Scientist: Our binder covers a patch of a Paenibacillus redoxin domain-containing protein where a histidine-bearing loop meets hydrophobic and acidic helical surfaces.

The target sequence is MKNVENGQKIGELIPDKSYITQHNTTLNLRAIRKRKVLFFISLHCVRCIDLLPEIKKVREPNTEILLFSSADQEDLQELDHFFQQKISIVSLSREQAKLDFQVYDYPFCVVADTSHCIYSKGAAYNAVDVMELIHHRGGSKFLKMFGKRI

The starting minibinder is MKEEIIREFAGKVKNFLDLLRLVAYIFEHVPDDEEFEEIIFQLKINNMTEEQTVKLVRYIKKGIEERKQ

The two are predicted to dock like this:
Amino acid sequence: MKNVENGQKIGELIPDKSYITQHNTTLNLRAIRKRKVLFFISLHCVRCIDLLPEIKKVREPNTEILLFSSADQEDLQELDHFFQQKISIVSLSREQAKLDFQVYDYPFCVVADTSHCIYSKGAAYNAVDVMELIHHRGGSKFLKMFGKRI
Amino acid sequence: MKEEIIREFAGKVKNFLDLLRLVAYIFEHVPDDEEFEEIIFQLKINNMTEEQTVKLVRYIKKGIEERKQ
């Protein structure tokens, strides 16, 4: 059995692509100069549905929350209402999520820094999981490379 | 499985999130054939409104399409 890693690899850049939001406006991911937290959900996944109210709890300064849903464009309005129009929501088919983000399994969370570099990813089922992904403590490889040993 | 779904959800779908959870639960626990139609019928006669039923049917159809991807 071949195991496929879910999501782009840590260290990769998020796609240089634009998407159409629930308001039919253009969203360019690489124009966002904040930390980006990307959620990938399906409306046909119980854990995804249970994650929705948990996403509402996430509070983090200098952070943009983006929801990519496999639902069709016309189905996004009720989601938009649930989130009180506070986040961007994009209709993204499962096939397009595989192509653009290498996401195969839902729910999933990808975290990229202000330079669009993915530094954290994983399955997230509640707000605690999300905050752990945002505050990932993998240590700076740059600091280890230069060595503070004198 | 049908009895469990009806027991858990009949008369308990009050809002959008409840409806979404019902749809998702069906897709995770029920084979994707004629059983969907019987489940929808049983939920309708157990206190779902016509409007809720129309949305349920629509989301079931969307899930069938998504499963093909």

Colleague: The binder meets that patch with its second and fourth helices. Every structure and outcome here is computed, not measured.

Scientist: The first round swaps two fourth-helix residues. Arg58 forms a salt bridge with target Asp75, and Lys62 with Asp72 and Glu74. Is binding predicted to be better with R58Y/K62Y?

Colleague: No, far worse. No reliable binding position emerges. Bulky, neutral tyrosines probably suit this acidic patch poorly.

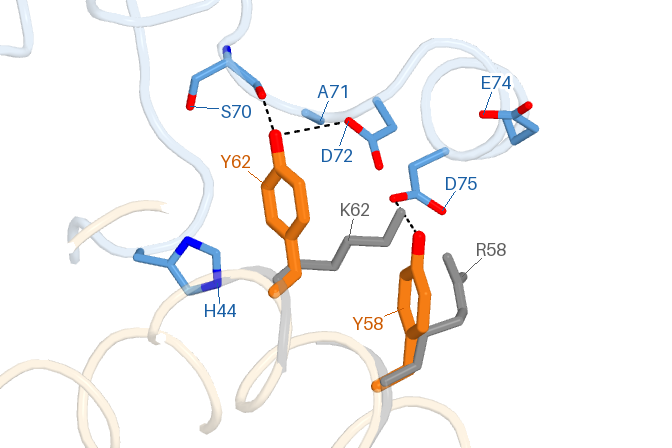
R58Y/K62Y near target Asp72, Glu74 and Asp75, with old side chains gray, new ones orange and target residues blue. Here and below, any dashes link polar atoms that lie close in one sampled model; a bond that most other predictions lack is treated as absent in the text.

Scientist: Binder Leu20 rests against target Leu43 and Ile49, while Lys55 pairs with Glu78. Might L20Y/K55Y be expected to bind more poorly?

Colleague: Yes, much more poorly. Tyr20 keeps its partners and reaches target Glu78, but Tyr55 only grazes that acid, and nearby hydrophobic contacts disappear. Crowding and the lost salt bridge may both contribute.

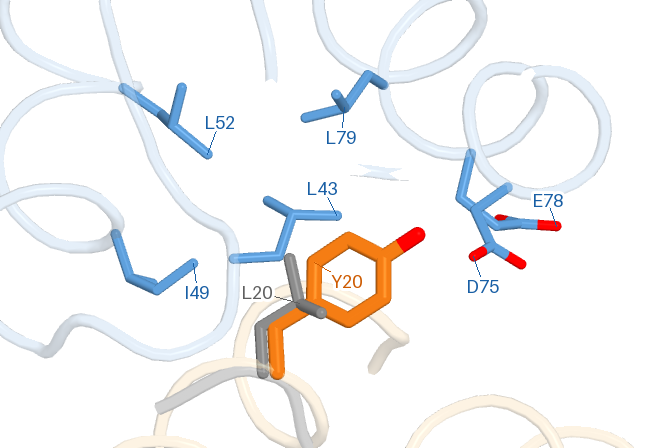
L20Y near target Leu43, Ile49 and Glu78.

Scientist: Binder Leu17 touches target Ile49, Leu52 and Pro53, and Phe27 touches His44. Glu66 hydrogen-bonds to target Ser42 and Ser70 and pairs with Arg94. How does L17F/F27Q/E66D look?

Colleague: Very poor, with predicted binding falling steeply. The complex is too uncertain to read, so no single swap can be blamed.

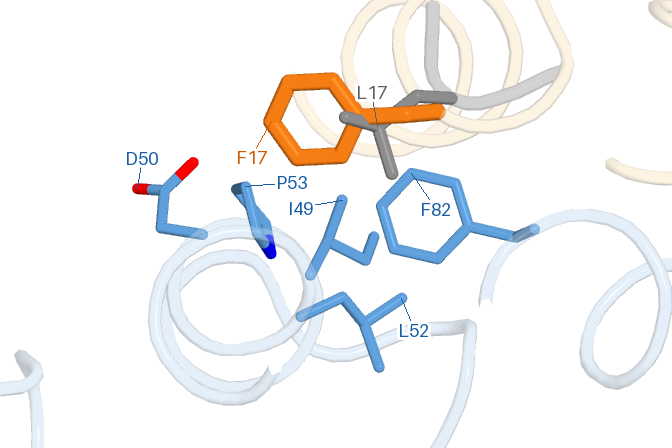
L17F near target Ile49, Leu52 and Pro53.

Scientist: Binder Phe16 lies against target Glu78 and Leu79, Arg21 touches Val46 and pairs with Asp50, and Glu66 holds Ser42, Ser70 and Arg94. Should F16Y/R21K/E66D keep, gain or lose binding?

Colleague: It is predicted to lose a great deal. Tyr16 adds target Phe82 and Lys21 keeps its partners, but Asp66 only brushes Ser70 and Arg94. Binder Gln69 also releases the target's Arg94 backbone. The shorter acid may struggle to reach.

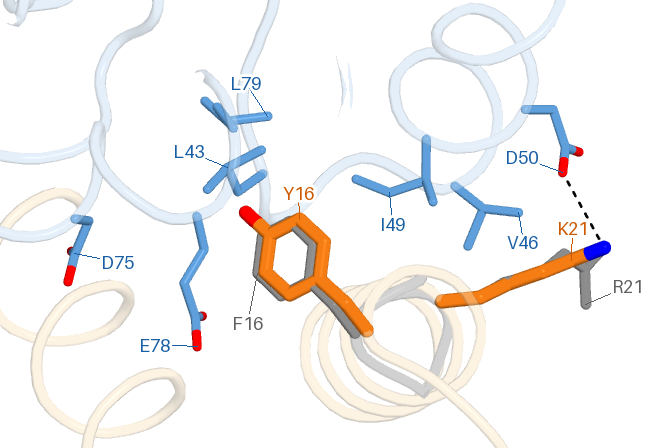
F16Y/R21K near target Val46, Asp50, Glu78 and Leu79.

Scientist: Binder Leu17 contacts target Ile49, Leu52 and Pro53, and Arg21 contacts Val46 and Asp50. Tyr59 hydrogen-bonds to Glu78 and, through its backbone, to His44. Characterise the outcome of L17F/R21K/Y59F.

Colleague: Impaired binding is predicted. Phe17 loses target Leu52, and Lys21 touches only Ile49. Phe59 keeps the backbone bond and meets Asp75, but has no hydroxyl for Glu78. The lost Asp50 salt bridge is one plausible cost.

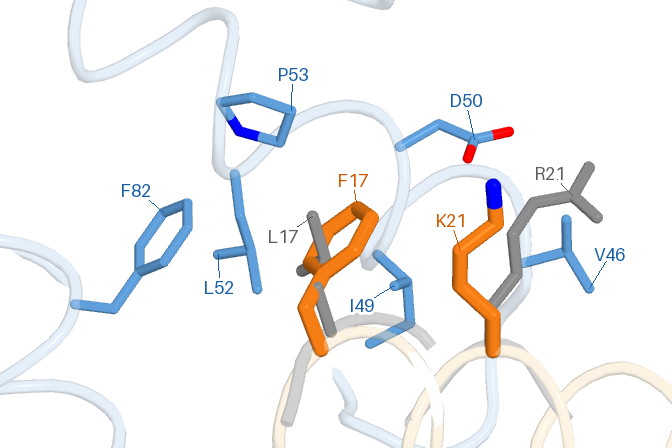
L17F/R21K near target Ile49, Asp50 and Leu52.

Scientist: Binder Leu20 sits against target Leu43 and Ile49, Lys55 pairs with Glu78, and Gly63's backbone bonds to His44. Does L20Y/K55N/G63H bind better in the prediction?

Colleague: No, far worse, and its placement is unreliable. Larger side chains at binder positions 20 and 63 may obstruct a close approach.

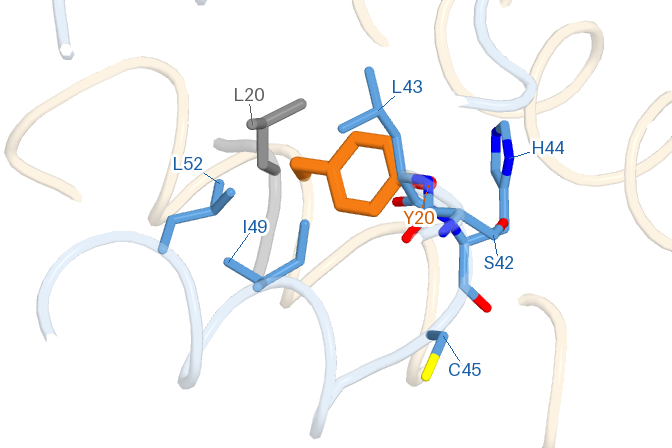
L20Y near target Leu43 and Ile49, with the variant overlaid on the earlier design's pose.

Scientist: Binder Arg58 pairs with target Asp75, Tyr59 bonds to His44 and Glu78, and Lys62 pairs with Asp72 and Glu74. Might R58A/Y59D/K62R bind more poorly?

Colleague: Yes, poorer binding is expected. Ala58 loses contact and Arg62 keeps only target Asp72. Asp59 retains the backbone bond but sits near Asp72 and Asp75, which probably repel it.

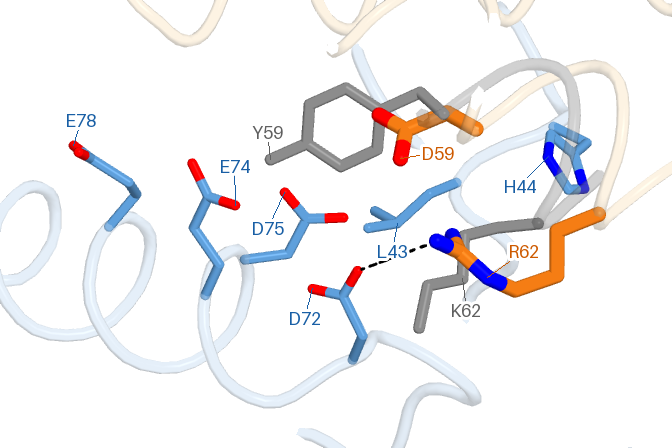
Y59D/K62R near target Asp72, Glu74 and Asp75.

Scientist: Binder Leu20 contacts target Leu43 and Ile49, Glu28 bonds to Val46's backbone, and Glu66 engages Ser42, Ser70 and Arg94. How does L20V/E28D/E66D look?

Colleague: Poor, as modelled binding deteriorates. Val20 loses target Leu43, Asp28 scarcely reaches Val46, and Asp66 keeps Ser70 and Arg94 but drops Ser42. Each swap shortens a side chain, suggesting that reach matters.

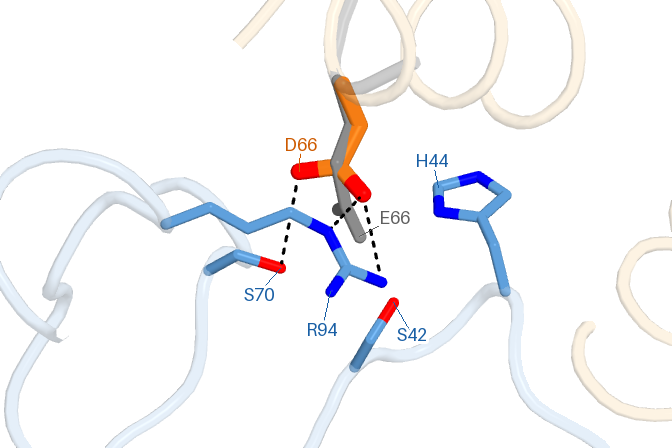
E66D near target Ser42, Ser70 and Arg94.

Scientist: Binder Lys62 bridges target Asp72 and Glu74, while Glu66 links Ser42, Ser70 and Arg94. Is K62N/E66Y expected to keep, gain or lose binding?

Colleague: Likely to lose it. Asn62 hardly meets target Asp72, and Tyr66 merely leans on Arg94. That contact probably cannot replace the acid's hydrogen bonds and salt bridge.

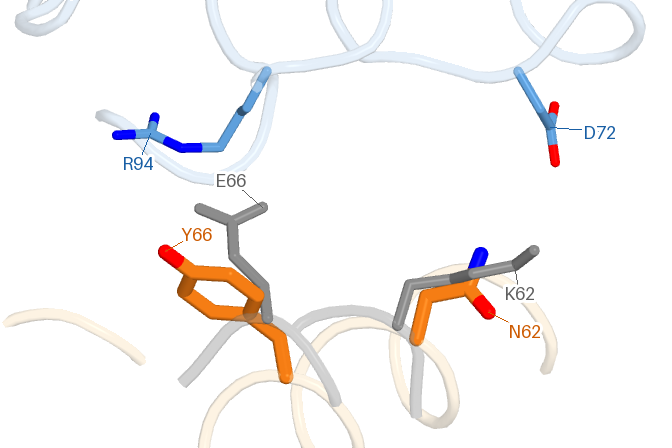
K62N/E66Y near target Asp72 and Arg94, with the old binder overlaid on the new pose.

Scientist: On the binder's second helix, Tyr25 grazes target Val46 and Phe27 rests on His44. What is the outcome of Y25V/F27L?

Colleague: Weaker predicted binding. Both contacts persist, though binder Glu28 loses its bond to target Val46's backbone. Leucine may fit the histidine less well than a flat ring does.

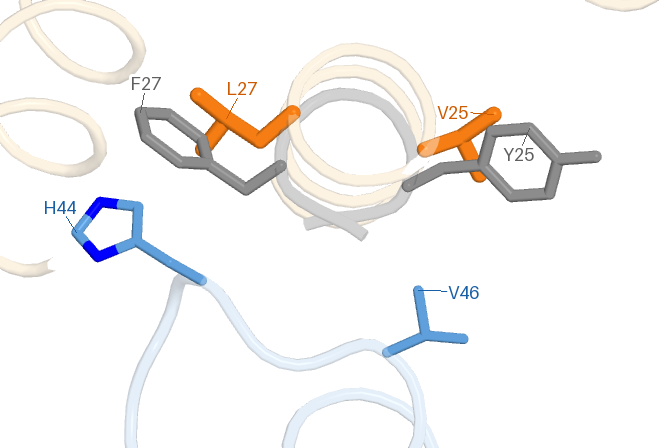
Y25V/F27L near target His44 and Val46.

Scientist: Binder Glu66 engages target Ser42, Ser70 and Arg94, and Gln69, just beyond the fourth helix, bonds to Arg94's backbone. Is E66R/Q69E predicted to bind better?

Colleague: No, worse. Arg66 finds target Asp72 and the Ser70 backbone, while Glu69 has no lasting partner. Both let go of Arg94, and the new salt bridge apparently cannot compensate.

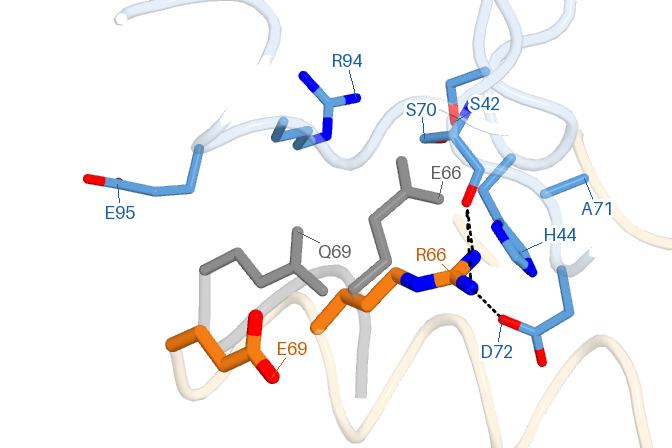
E66R/Q69E near target Ser70, Asp72 and Arg94.

Scientist: Binder Phe16 touches target Glu78 and Leu79, Leu17 touches Ile49, Leu52 and Pro53, and Lys62 pairs with Asp72 and Glu74. Might F16E/L17M/K62F bind more poorly?

Colleague: Yes, a large loss is expected, with no dependable arrangement of the complex. An acid near target Glu78 and a hydrophobic ring among carboxylates are both plausible mismatches.

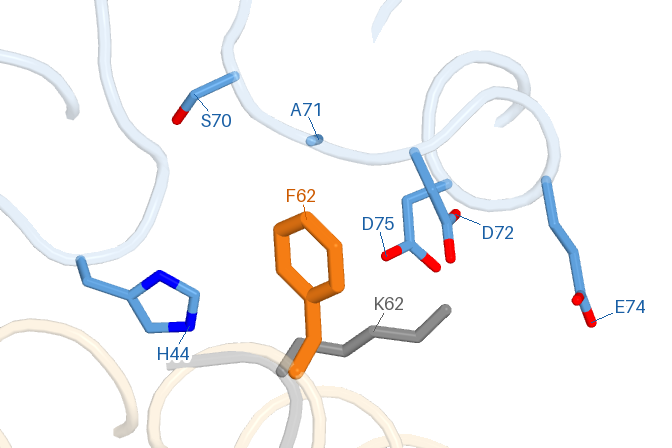
K62F near target Asp72, Glu74 and Asp75.

Scientist: Lys2 and Ile6, on the binder's first helix, have no persistent target contact. How does K2V/I6V look?

Colleague: Promising: predicted binding improves, making this the current lead. Neither valine engages the target, though binder Arg21 now also nestles against target Asp50. The contacts don't really explain the gain.

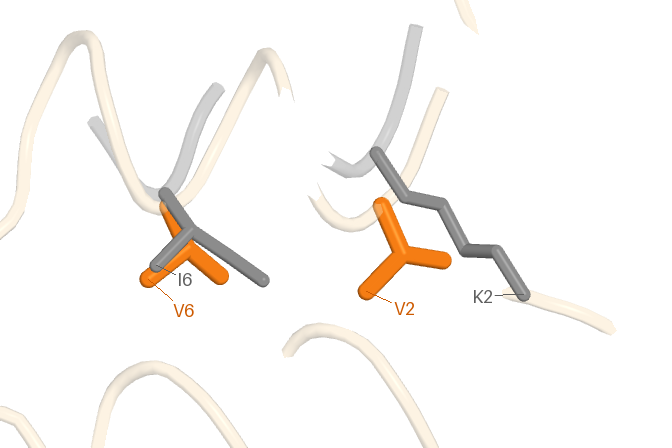
K2V/I6V, with no target residue close enough to be drawn.

Scientist: In the current lead, Phe27 touches target His44, Arg58 pairs with Asp75, and Gln69 bonds to Arg94's backbone. Should F27Y/R58D/Q69R keep, gain or lose binding?

Colleague: It is expected to lose heavily. Tyr27 and Asp58 disengage, and Arg69 only skims target Lys98. Both newly introduced charges match those of the nearby target surface, so repulsion may contribute.

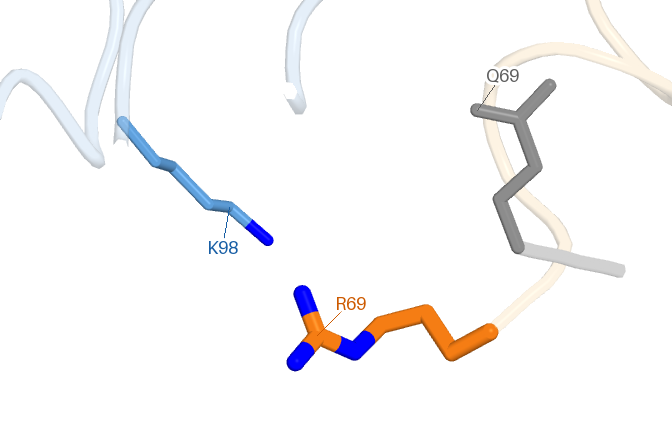
Q69R near target Lys98, with the old binder overlaid on the new pose.

Scientist: The current lead's Leu17 contacts target Leu52, Pro53 and Phe82, and Phe27 contacts His44. Characterise the outcome of L17I/F27L.

Colleague: Severely impaired binding is predicted. Ile17 loses target Pro53, while Leu27 still touches His44. Binder Ala24 slips off His44 and Arg21 off Val46, suggesting that the second helix sits less snugly.

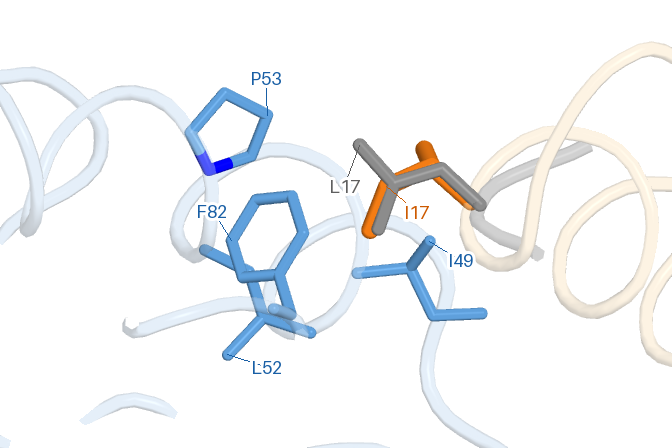
L17I near target Leu52, Pro53 and Phe82.

Scientist: Binder Leu17 meets target Leu52, Pro53 and Phe82, Tyr59 bonds to His44 and Glu78, and Lys62 pairs with Asp72 and Glu74. Does L17I/Y59L/K62Q bind better?

Colleague: Yes, it is predicted to, and it becomes the current lead, keeping K2V/I6V. Ile17 touches only target Phe82, Leu59 retains the His44 backbone bond, and Gln62 hydrogen-bonds to Asp72 and Asp75. Binder Phe16 also gains target Asp75. Glutamine's long, neutral amide seems to suit these acids, though no swap can take sole credit.

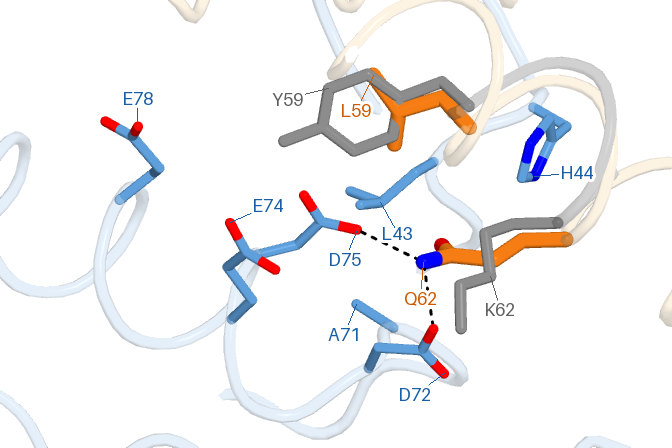
Y59L/K62Q near target His44, Asp72 and Asp75.

Scientist: Binder Tyr25 just brushes target Val46, and third-helix Ile39 has no regular partner. Might Y25V/I39V bind more poorly?

Colleague: No, predicted binding is similar, and the current lead stays. Val25 and Val39 remain peripheral. Binder Glu28 again loses its backbone bond to target Val46, apparently at little cost, which points toward F27L in the earlier Y25V/F27L decline.

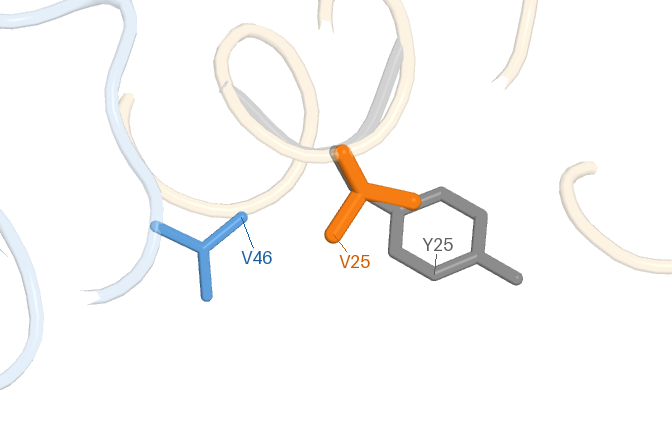
Y25V near target Val46.

Scientist: Binder Phe27 lies on target His44, while His29 and third-helix Phe41 make no stable target contact. How does F27L/H29N/F41R look?

Colleague: Very poor, with a sharp predicted decline. Leu27 keeps target His44, and Asn29 and Arg41 stay clear. Binder Ala24 loses target His44 and Cys45, perhaps because the helix shifts without the ring.

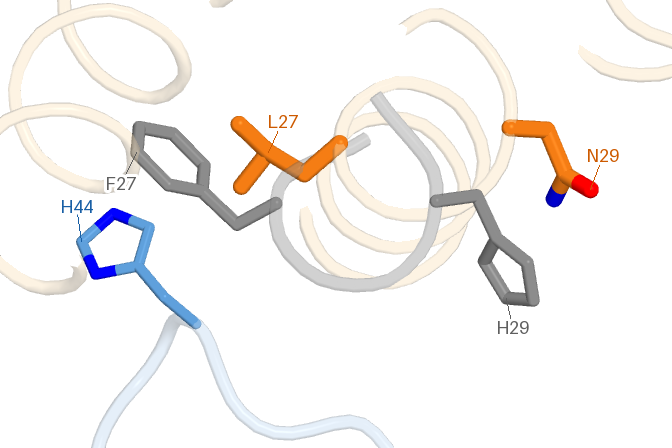
F27L/H29N near target His44.

Scientist: Binder Phe27 touches target His44, whereas loop residue Val30 and third-helix Glu37 have no consistent partners. Should F27L/V30I/E37M keep, gain or lose binding?

Colleague: A large loss is likely. Leu27 still meets target His44 and the other two stay clear, but binder Glu28 leaves target Val46 entirely. F27L recurs in these declines, making it the likeliest cause, although it never appears alone.

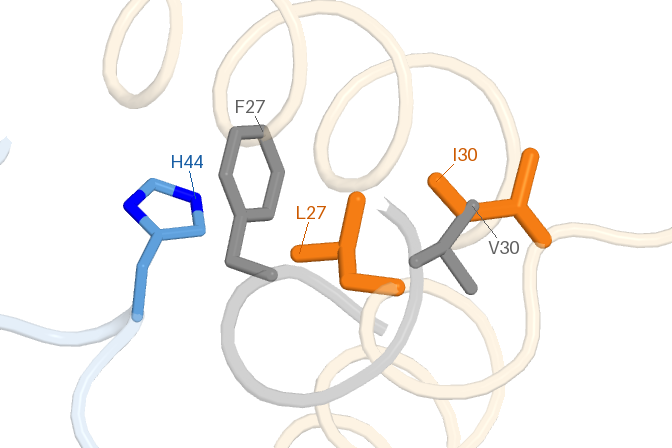
F27L/V30I near target His44.

Scientist: Which design comes out best overall?

Colleague: K2V/I6V/L17I/Y59L/K62Q, which has a confidently modelled interface and better predicted binding than the start.

Its sequence is MVEEIVREFAGKVKNFIDLLRLVAYIFEHVPDDEEFEEIIFQLKINNMTEEQTVKLVRLIKQGIEERKQ

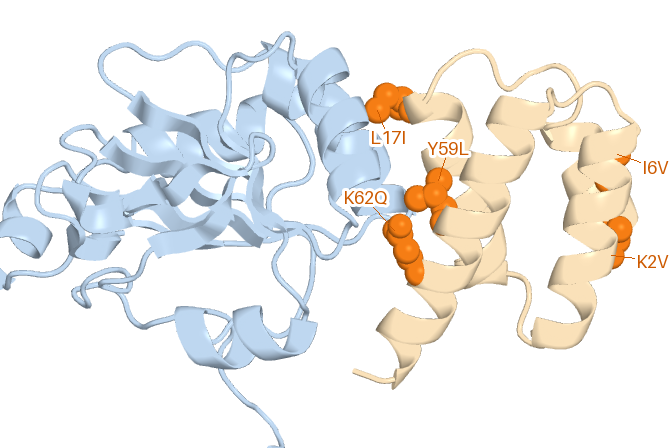
The whole final complex, with the target pale blue, the binder pale orange and side chains that differ from the start as orange spheres.

Scientist: What does this target want from a binder?

Colleague: The predictions favor a close fit around target His44, with binder Phe27 and small Ala24 against it and the backbones of Leu59 and Gly63 bonding to it. Along the second helix, they favor hydrophobic Phe16, Ile17 and Leu20 against target Leu79, Phe82, Leu43 and Ile49, with binder Arg21 reaching target Asp50.

The target's acidic stretch from Asp72 to Glu78 suits positive Lys55 and Arg58 on the binder, with neutral Gln62 donating hydrogen bonds. Binder Glu66 supplies a long acid for target Ser42, Ser70 and Arg94, and Gln69 holds Arg94's backbone.

Since the swaps come in groups, individual preferences remain inferences. Still, the predictions argue against replacing binder Phe27 or Glu66, resizing Leu20, and facing the target's acidic stretch with acids, or with aromatic rings at binder positions 55, 58 and 62.